# Helical minibinder substitutions against gamma-glutamylcyclotransferase

The starting design is an 80-residue helical minibinder that rests its first and third helices against gamma-glutamylcyclotransferase from Orbiculariae. All structures and binding effects here are inferred by computation, not observed in experiments.

Target sequence: MSFLYFAYGSNMLTQRMHINCPSALFKCIGELKDFRLSSTDFAHTWKGGVATILESKNDSVCGVVWEISKDHEEKLDIQEKGYQPLILPIETELFGKLDCKVYQKLVPKEEIDLVSYIYKKVCVQGAKEHGLPLQYIKKLEAIQDNNYKGPIEVPIKIDF

Starting binder: SRLEELKEKYEAALEAYKNKDPEKYYELLDEVKKLFDGSSLIKSILKQLLQQYARLVRAQGKEDKAKEAEKKVEEVEKSN

Helix 1 runs from a target loop bearing Leu94 and Phe95, across a strand bearing Leu25, Phe26 and Lys27, to the target's Glu67. Helix 3 lies alongside, touching Glu93, the same strand and a target helix at Glu129. Each variant is compared with the reference, meaning the best design so far, which is initially this one.

## The two helices across the target's strand

Leu6Arg/Tyr10Gln/Lys18Met sharply weakens predicted affinity. In the reference, the binder's Leu6 packs against the target's Leu94, and Lys18 forms a salt bridge with Glu67. Tyr10 hydrogen-bonds to the backbone of Phe26 and Lys27 while lying against Lys27, Leu94 and Phe95. The variant puts a charge beside a hydrophobic loop, removes a ring and neutralizes half of an ion pair. It has no reliable docked position, and the three effects cannot be separated.

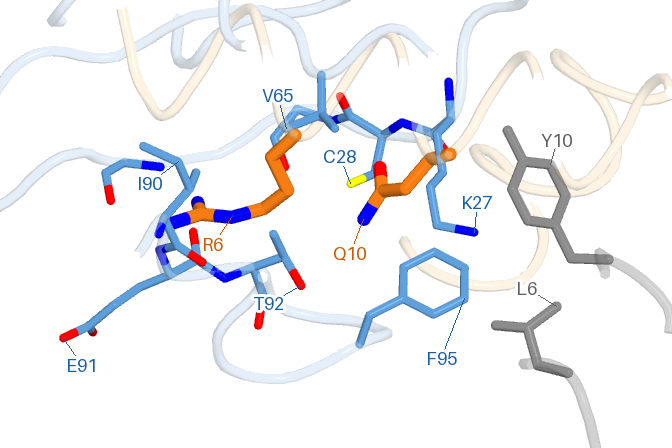
Tyr10Gln and Leu6Arg laid onto the earlier pose near the target's Lys27, Ile29, Thr92 and Phe95, with old side chains gray, new ones orange and target residues blue. The close-ups each come from a single predicted structure, whose polar contacts are dashed; the text goes by what most predictions agree on, which may be fewer bonds.

Gln48Leu is computed to destabilize binding. The binder's Gln48 rests on the target's Phe26 and hydrogen-bonds to the backbone of Glu129. Leucine has no polar group to offer that backbone, which may matter, though the variant's placement is too uncertain to show new contacts.

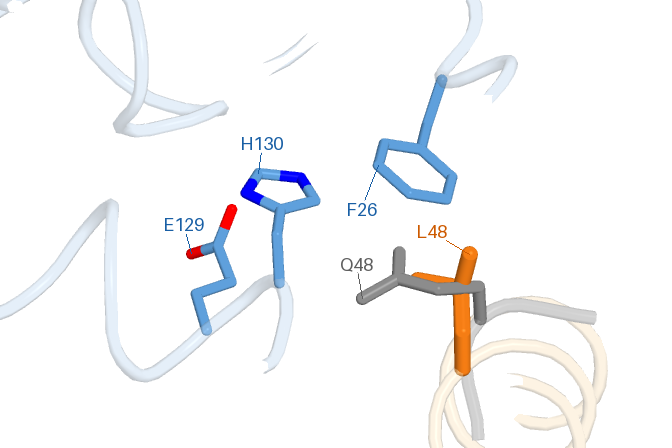
Gln48Leu beside the target's Phe26, Glu129 and His130.

Leu14Phe/Ile45Arg/Arg55Glu seems to hurt modelled binding badly. The binder's Leu14 sits against the target's Leu25 and Lys27, while Ile45 grazes Leu94 and Arg55 grazes Thr14 and His18. Added bulk, a new charge near a leucine or the charge reversal could each contribute, and no clear pose emerges to distinguish them.

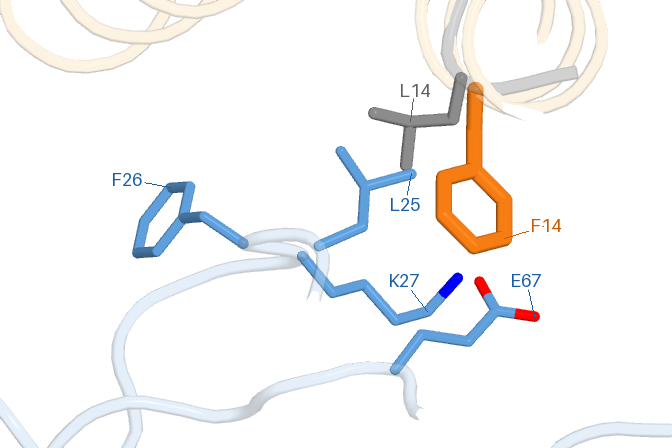
Leu14Phe laid onto the earlier pose by the target's Leu25, Phe26, Lys27 and Glu67.

Lys18Arg weakens predicted affinity. Arginine keeps the salt bridge to the target's Glu67, so the contacts do not explain the drop. Keeping the charge is apparently not enough here.

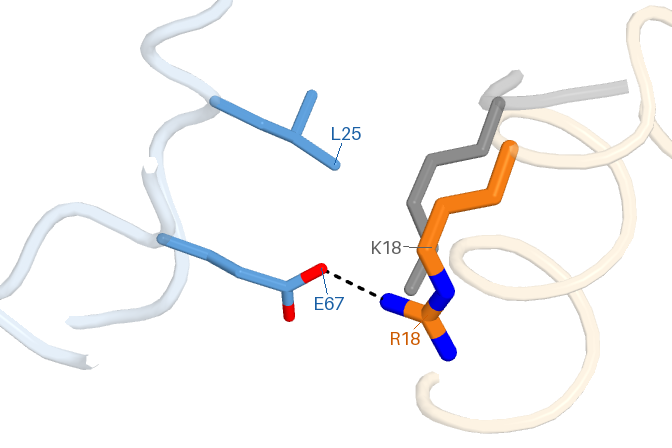
Lys18Arg near the target's Leu25 and Glu67.

Gln48Thr comes out about neutral for predicted binding, and the reference stays. Threonine still packs on the target's Phe26 but gives up the hydrogen bond to Glu129, while the binder's Arg55 settles against the target's His18. That bond therefore looks dispensable, and leucine's trouble may lie in its shape or its wholly nonpolar side chain.

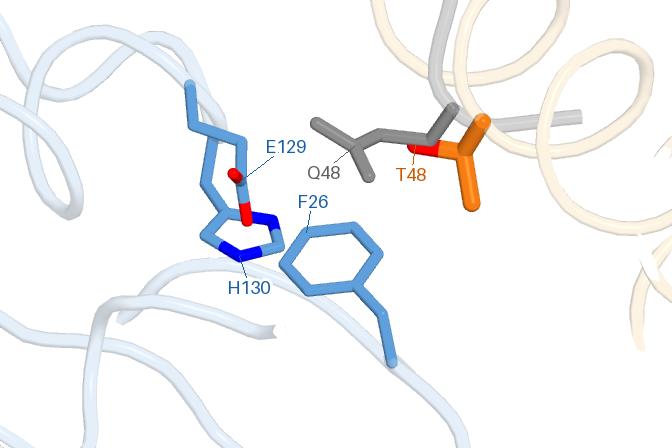
Gln48Thr beside the target's Phe26, Glu129 and His130.

Glu11Ile seems to hurt binding in the prediction. The binder's Glu11 lies against the target's Phe95, which might look like an invitation for a hydrophobic residue, yet the variant cannot be docked with any certainty. Glutamate may suit the spot because it combines a flexible carbon stem with a negative charge near the target's Lys27.

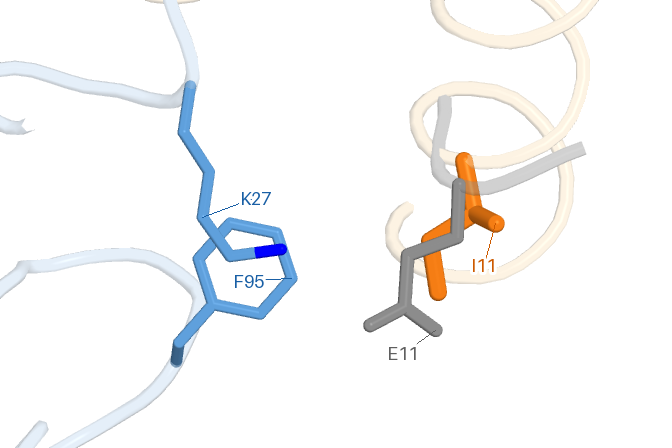
Glu11Ile near the target's Lys27 and Phe95.

Tyr17Arg/Lys18Leu/Gln48Leu greatly weakens predicted affinity. It removes the ring covering the target's Leu25, the charge paired with Glu67 and the amide bonded to Glu129, and the pose is unresolved. Gln48Leu is unfavorable alone, so the larger drop suggests an added cost from one or both of the others.

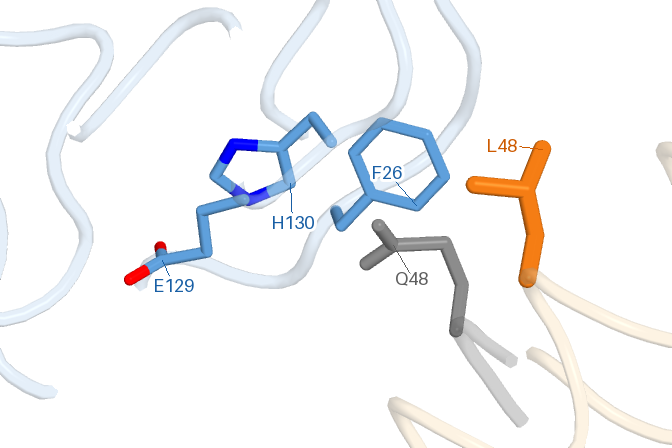
Gln48Leu, one of this variant's substitutions, by the target's Phe26, Glu129 and His130.

Gln52Ile is computed to be destabilizing for binding. The binder's Gln52 both packs on the target's Leu25 and hydrogen-bonds to the backbone of Phe26. Isoleucine could supply only the packing, and its complex has no dependable geometry.

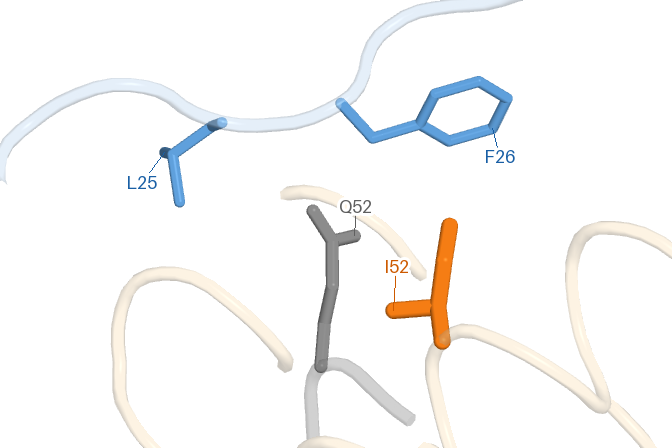
Gln52Ile next to the target's Leu25 and Phe26.

Gln52Leu seems to hurt predicted binding severely, again leaving the docking in doubt. With two differently branched hydrocarbons both losing ground, the likely lesson is that the target's backbone at Phe26 needs a polar partner here.

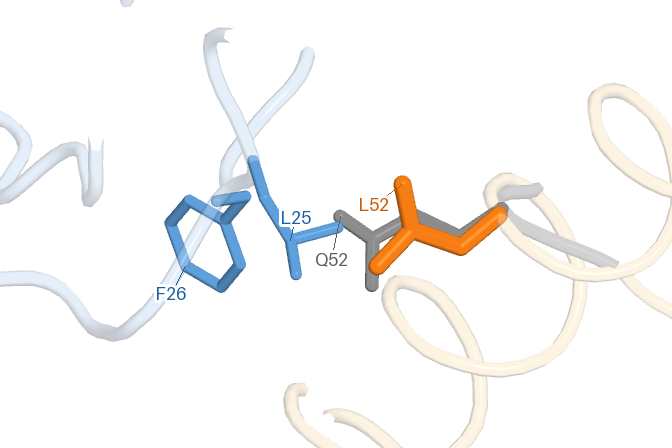
Gln52Leu laid onto the earlier pose at the target's Leu25 and Phe26.

## Helix 1 along the Leu94 loop and Leu25

Leu3Met improves predicted affinity and becomes the reference. The binder's Leu3 packs on the target's Leu94, whereas methionine only brushes Glu93 and Leu94. A flexible side chain may sit more easily at this edge, but the lighter contact does not itself account for the gain.

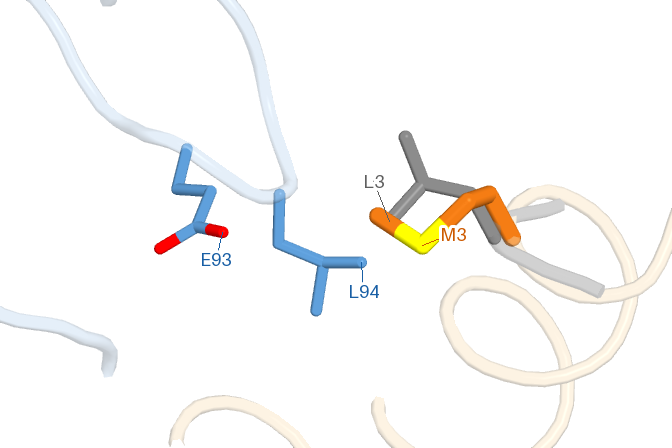
Leu3Met near the target's Glu93 and Leu94.

Tyr17Ala is strongly destabilizing for modelled binding. Alanine falls short of the target's Leu25, and the damage spreads: the binder's Leu14 also loses Leu25, and Tyr10 loses its hydrogen bond to the Phe26 backbone. The ring at position 17 appears to help seat its neighbors on the strand.

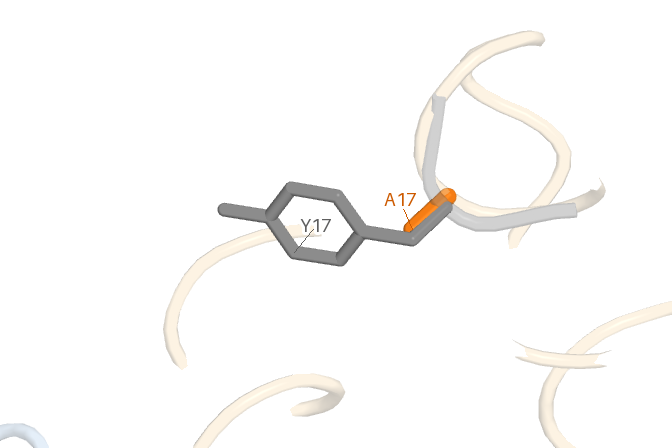
Tyr17Ala with the old binder laid onto the new pose and no target residue close enough to draw.

Leu6Ala/Leu14Ala/Gln48His seems to hurt predicted binding a great deal. The binder's Ala6 no longer holds the target's Leu94, and Ala14 only skims Leu25. His48 packs on Phe26 and His130 without the bond to Glu129. The binder's Lys7 gains a hydrogen bond to the Leu94 backbone and Ile45 packs on that leucine, but these do not compensate. Lost hydrophobic cover is a plausible cause, although no substitution is isolated.

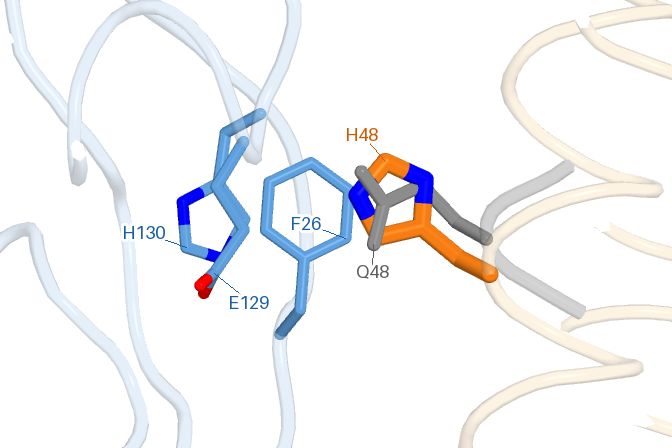
Gln48His, one of this variant's substitutions, beside the target's Phe26, Glu129 and His130.

Tyr10Trp sharply weakens predicted affinity. The tyrosine sits between the target's strand and the Leu94/Phe95 loop, bonding to the backbone of Phe26 and Lys27. Tryptophan is bulkier and holds its hydrogen-bond donor elsewhere, so it may not fit. No trustworthy pose is available to check this.

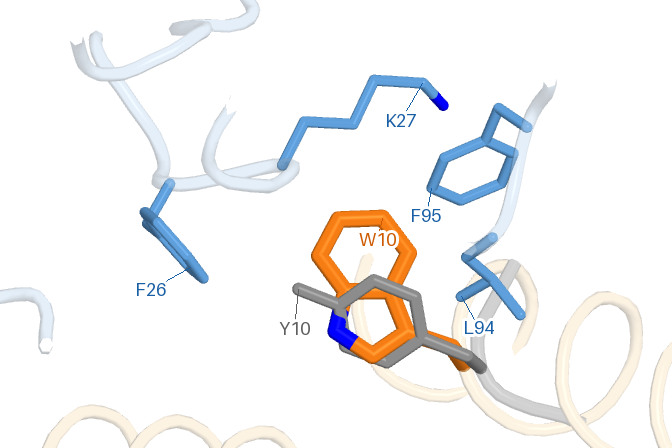
Tyr10Trp among the target's Phe26, Lys27, Leu94 and Phe95.

Tyr10His is computed to stabilize binding greatly, and it joins Met3 in the reference. Histidine keeps the hydrogen bond to the target's Lys27 backbone and the packing on Phe95, but drops tyrosine's other contacts. Meanwhile, on helix 3, Ser44 bonds to the backbone of the target's His130, Gln48 to His130 as well, and Arg55 to the backbone of the target's Pro22. A smaller polar ring may let the whole binder settle closer, which would also fit the result with tryptophan.

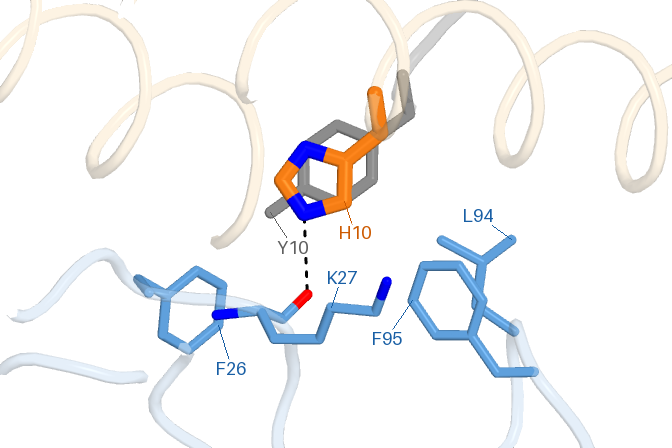
Tyr10His among the target's Phe26, Lys27, Leu94 and Phe95.

## The rim of the interface and the helices behind it

Tyr25Gln/Lys33Ala/Ser44Asn seems to hurt predicted binding. Binder positions 25 and 33, on helix 2, make no lasting target contact before or after. Asn44 bonds to the backbone of the target's Gly131 instead of His130, while the binder's Gln48 loses its bond to His130 and Gln52 its bond to Phe26. The longer side chain may shift helix 3, but the helix 2 substitutions could also act through the fold.

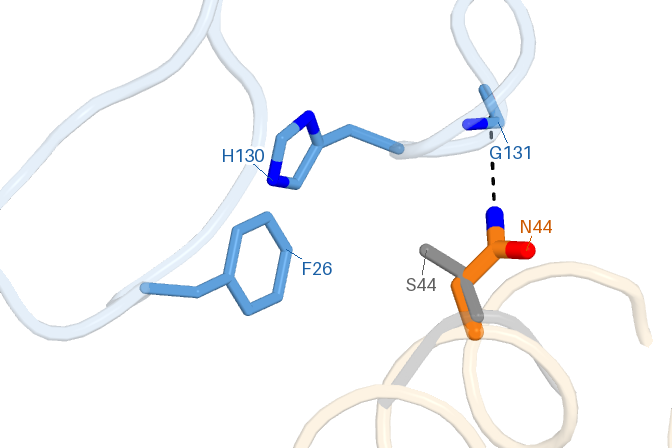
Ser44Asn near the target's Phe26, His130 and Gly131.

Tyr17Met greatly weakens predicted affinity. Methionine still packs on the target's Leu25, but the binder's Leu14 loses that contact and Ser44 loses its bond to His130. The binder's His10 now touches Leu94, Arg55 touches the target's Thr14, and Glu15 moves away from the like-charged Glu67, yet none of this makes up the loss. As with alanine, the arrangement seems to depend on tyrosine's broad, rigid ring.

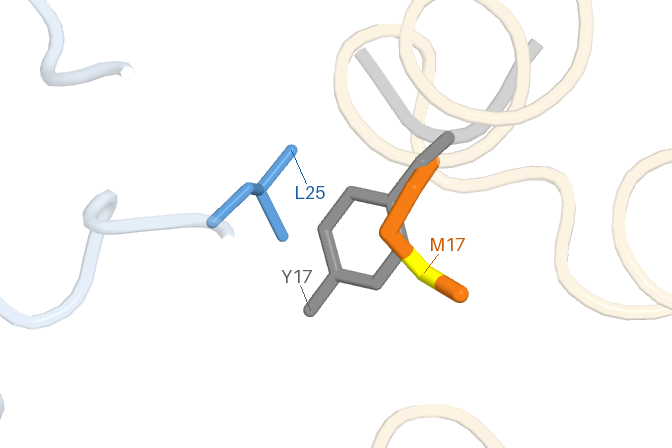
Tyr17Met against the target's Leu25.

Pro22Ala/Leu50Tyr/Lys78Ala is stabilizing for predicted binding, and all three are carried into the reference. None of these binder positions has a persistent target contact, before or after. The binder's Lys47 gains a hydrogen bond to the backbone of the target's Glu129, while Gln48 loses its bond to His130. The benefit is presumably indirect, perhaps through how the helices pack, and cannot be assigned to one substitution.

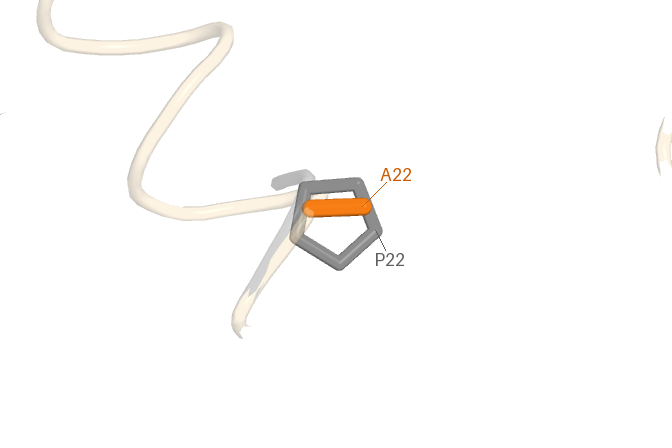
Pro22Ala on the binder, with no target residue near enough to draw.

Arg2Lys seems not to matter much for modelled binding and is not kept. Neither residue engages the target, and the positive charge is preserved.

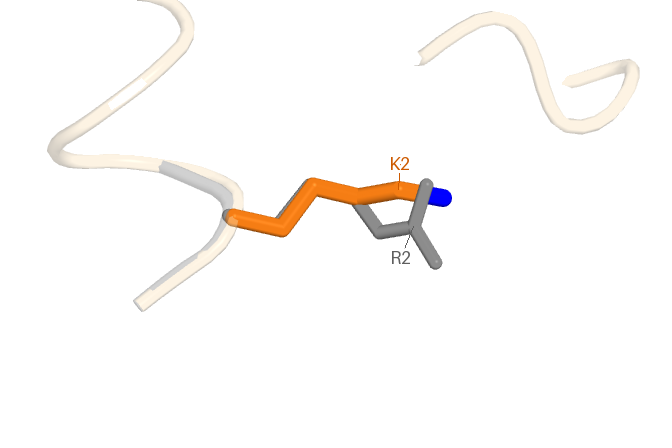
Arg2Lys on the binder, with no target residue within drawing range.

Leu6Met weakens predicted affinity. Both side chains pack on the target's Leu94, so the contacts offer no clear explanation. Leucine's branched shape may fit better, and the preference for methionine at position 3 does not carry over one helical turn along.

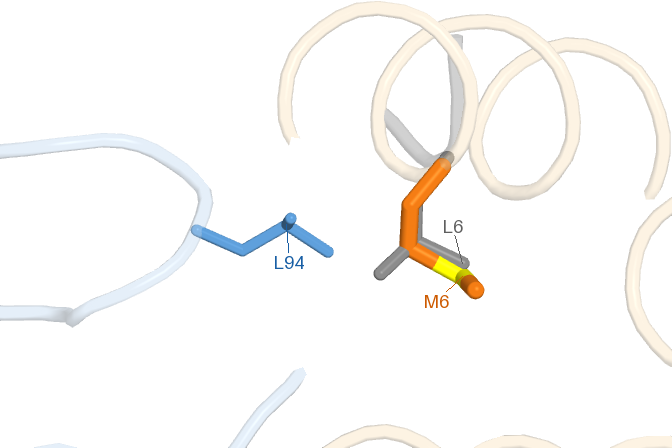
Leu6Met against the target's Leu94.

## What the target wants from a binder

The best design is Leu3Met/Tyr10His/Pro22Ala/Leu50Tyr/Lys78Ala, which has a confidently modelled interface and is predicted to bind far better than the start.

Final binder: SRMEELKEKHEAALEAYKNKDAEKYYELLDEVKKLFDGSSLIKSILKQLYQQYARLVRAQGKEDKAKEAEKKVEEVEASN

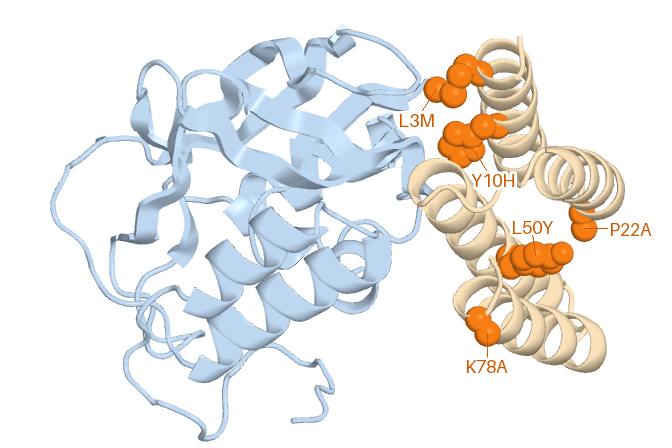
The whole final complex, with the target pale blue, the binder pale orange and side chains that differ from the start as orange spheres.

On helix 1, the predictions favor hydrophobic cover for the target's Leu94 from Met3 and Leu6, helped by the stem of Lys7. Position 10 favors histidine, a compact ring that bonds to the Lys27 backbone and rests on Phe95. Binder Leu14 and Tyr17 cover the target's Leu25, with the evidence clearest for tyrosine. Glu11 and Lys18 supply complementary charges, forming salt bridges with the target's Lys27 and Glu67 in the final model. The binder's Glu15 remains close to Glu67, a possible repulsion that no substitution tests.

On helix 3, the predictions favor polar side chains that reach the target's backbone. Gln52 to Phe26 is the best supported, joined by Ser44 to His130, Lys47 and Gln48 to Glu129, and Arg55 to the target's Pro22. Arg55 also bonds to the target's His18, and position 48 tolerates threonine.

The predictions disfavor aliphatic replacements at binder positions 11, 48 and 52, extra bulk at 10, and loss of the ring at 17. Even conservative swaps such as Lys18Arg and Leu6Met can keep a contact and still lower predicted affinity, so each substitution is best judged by how both helices sit afterward.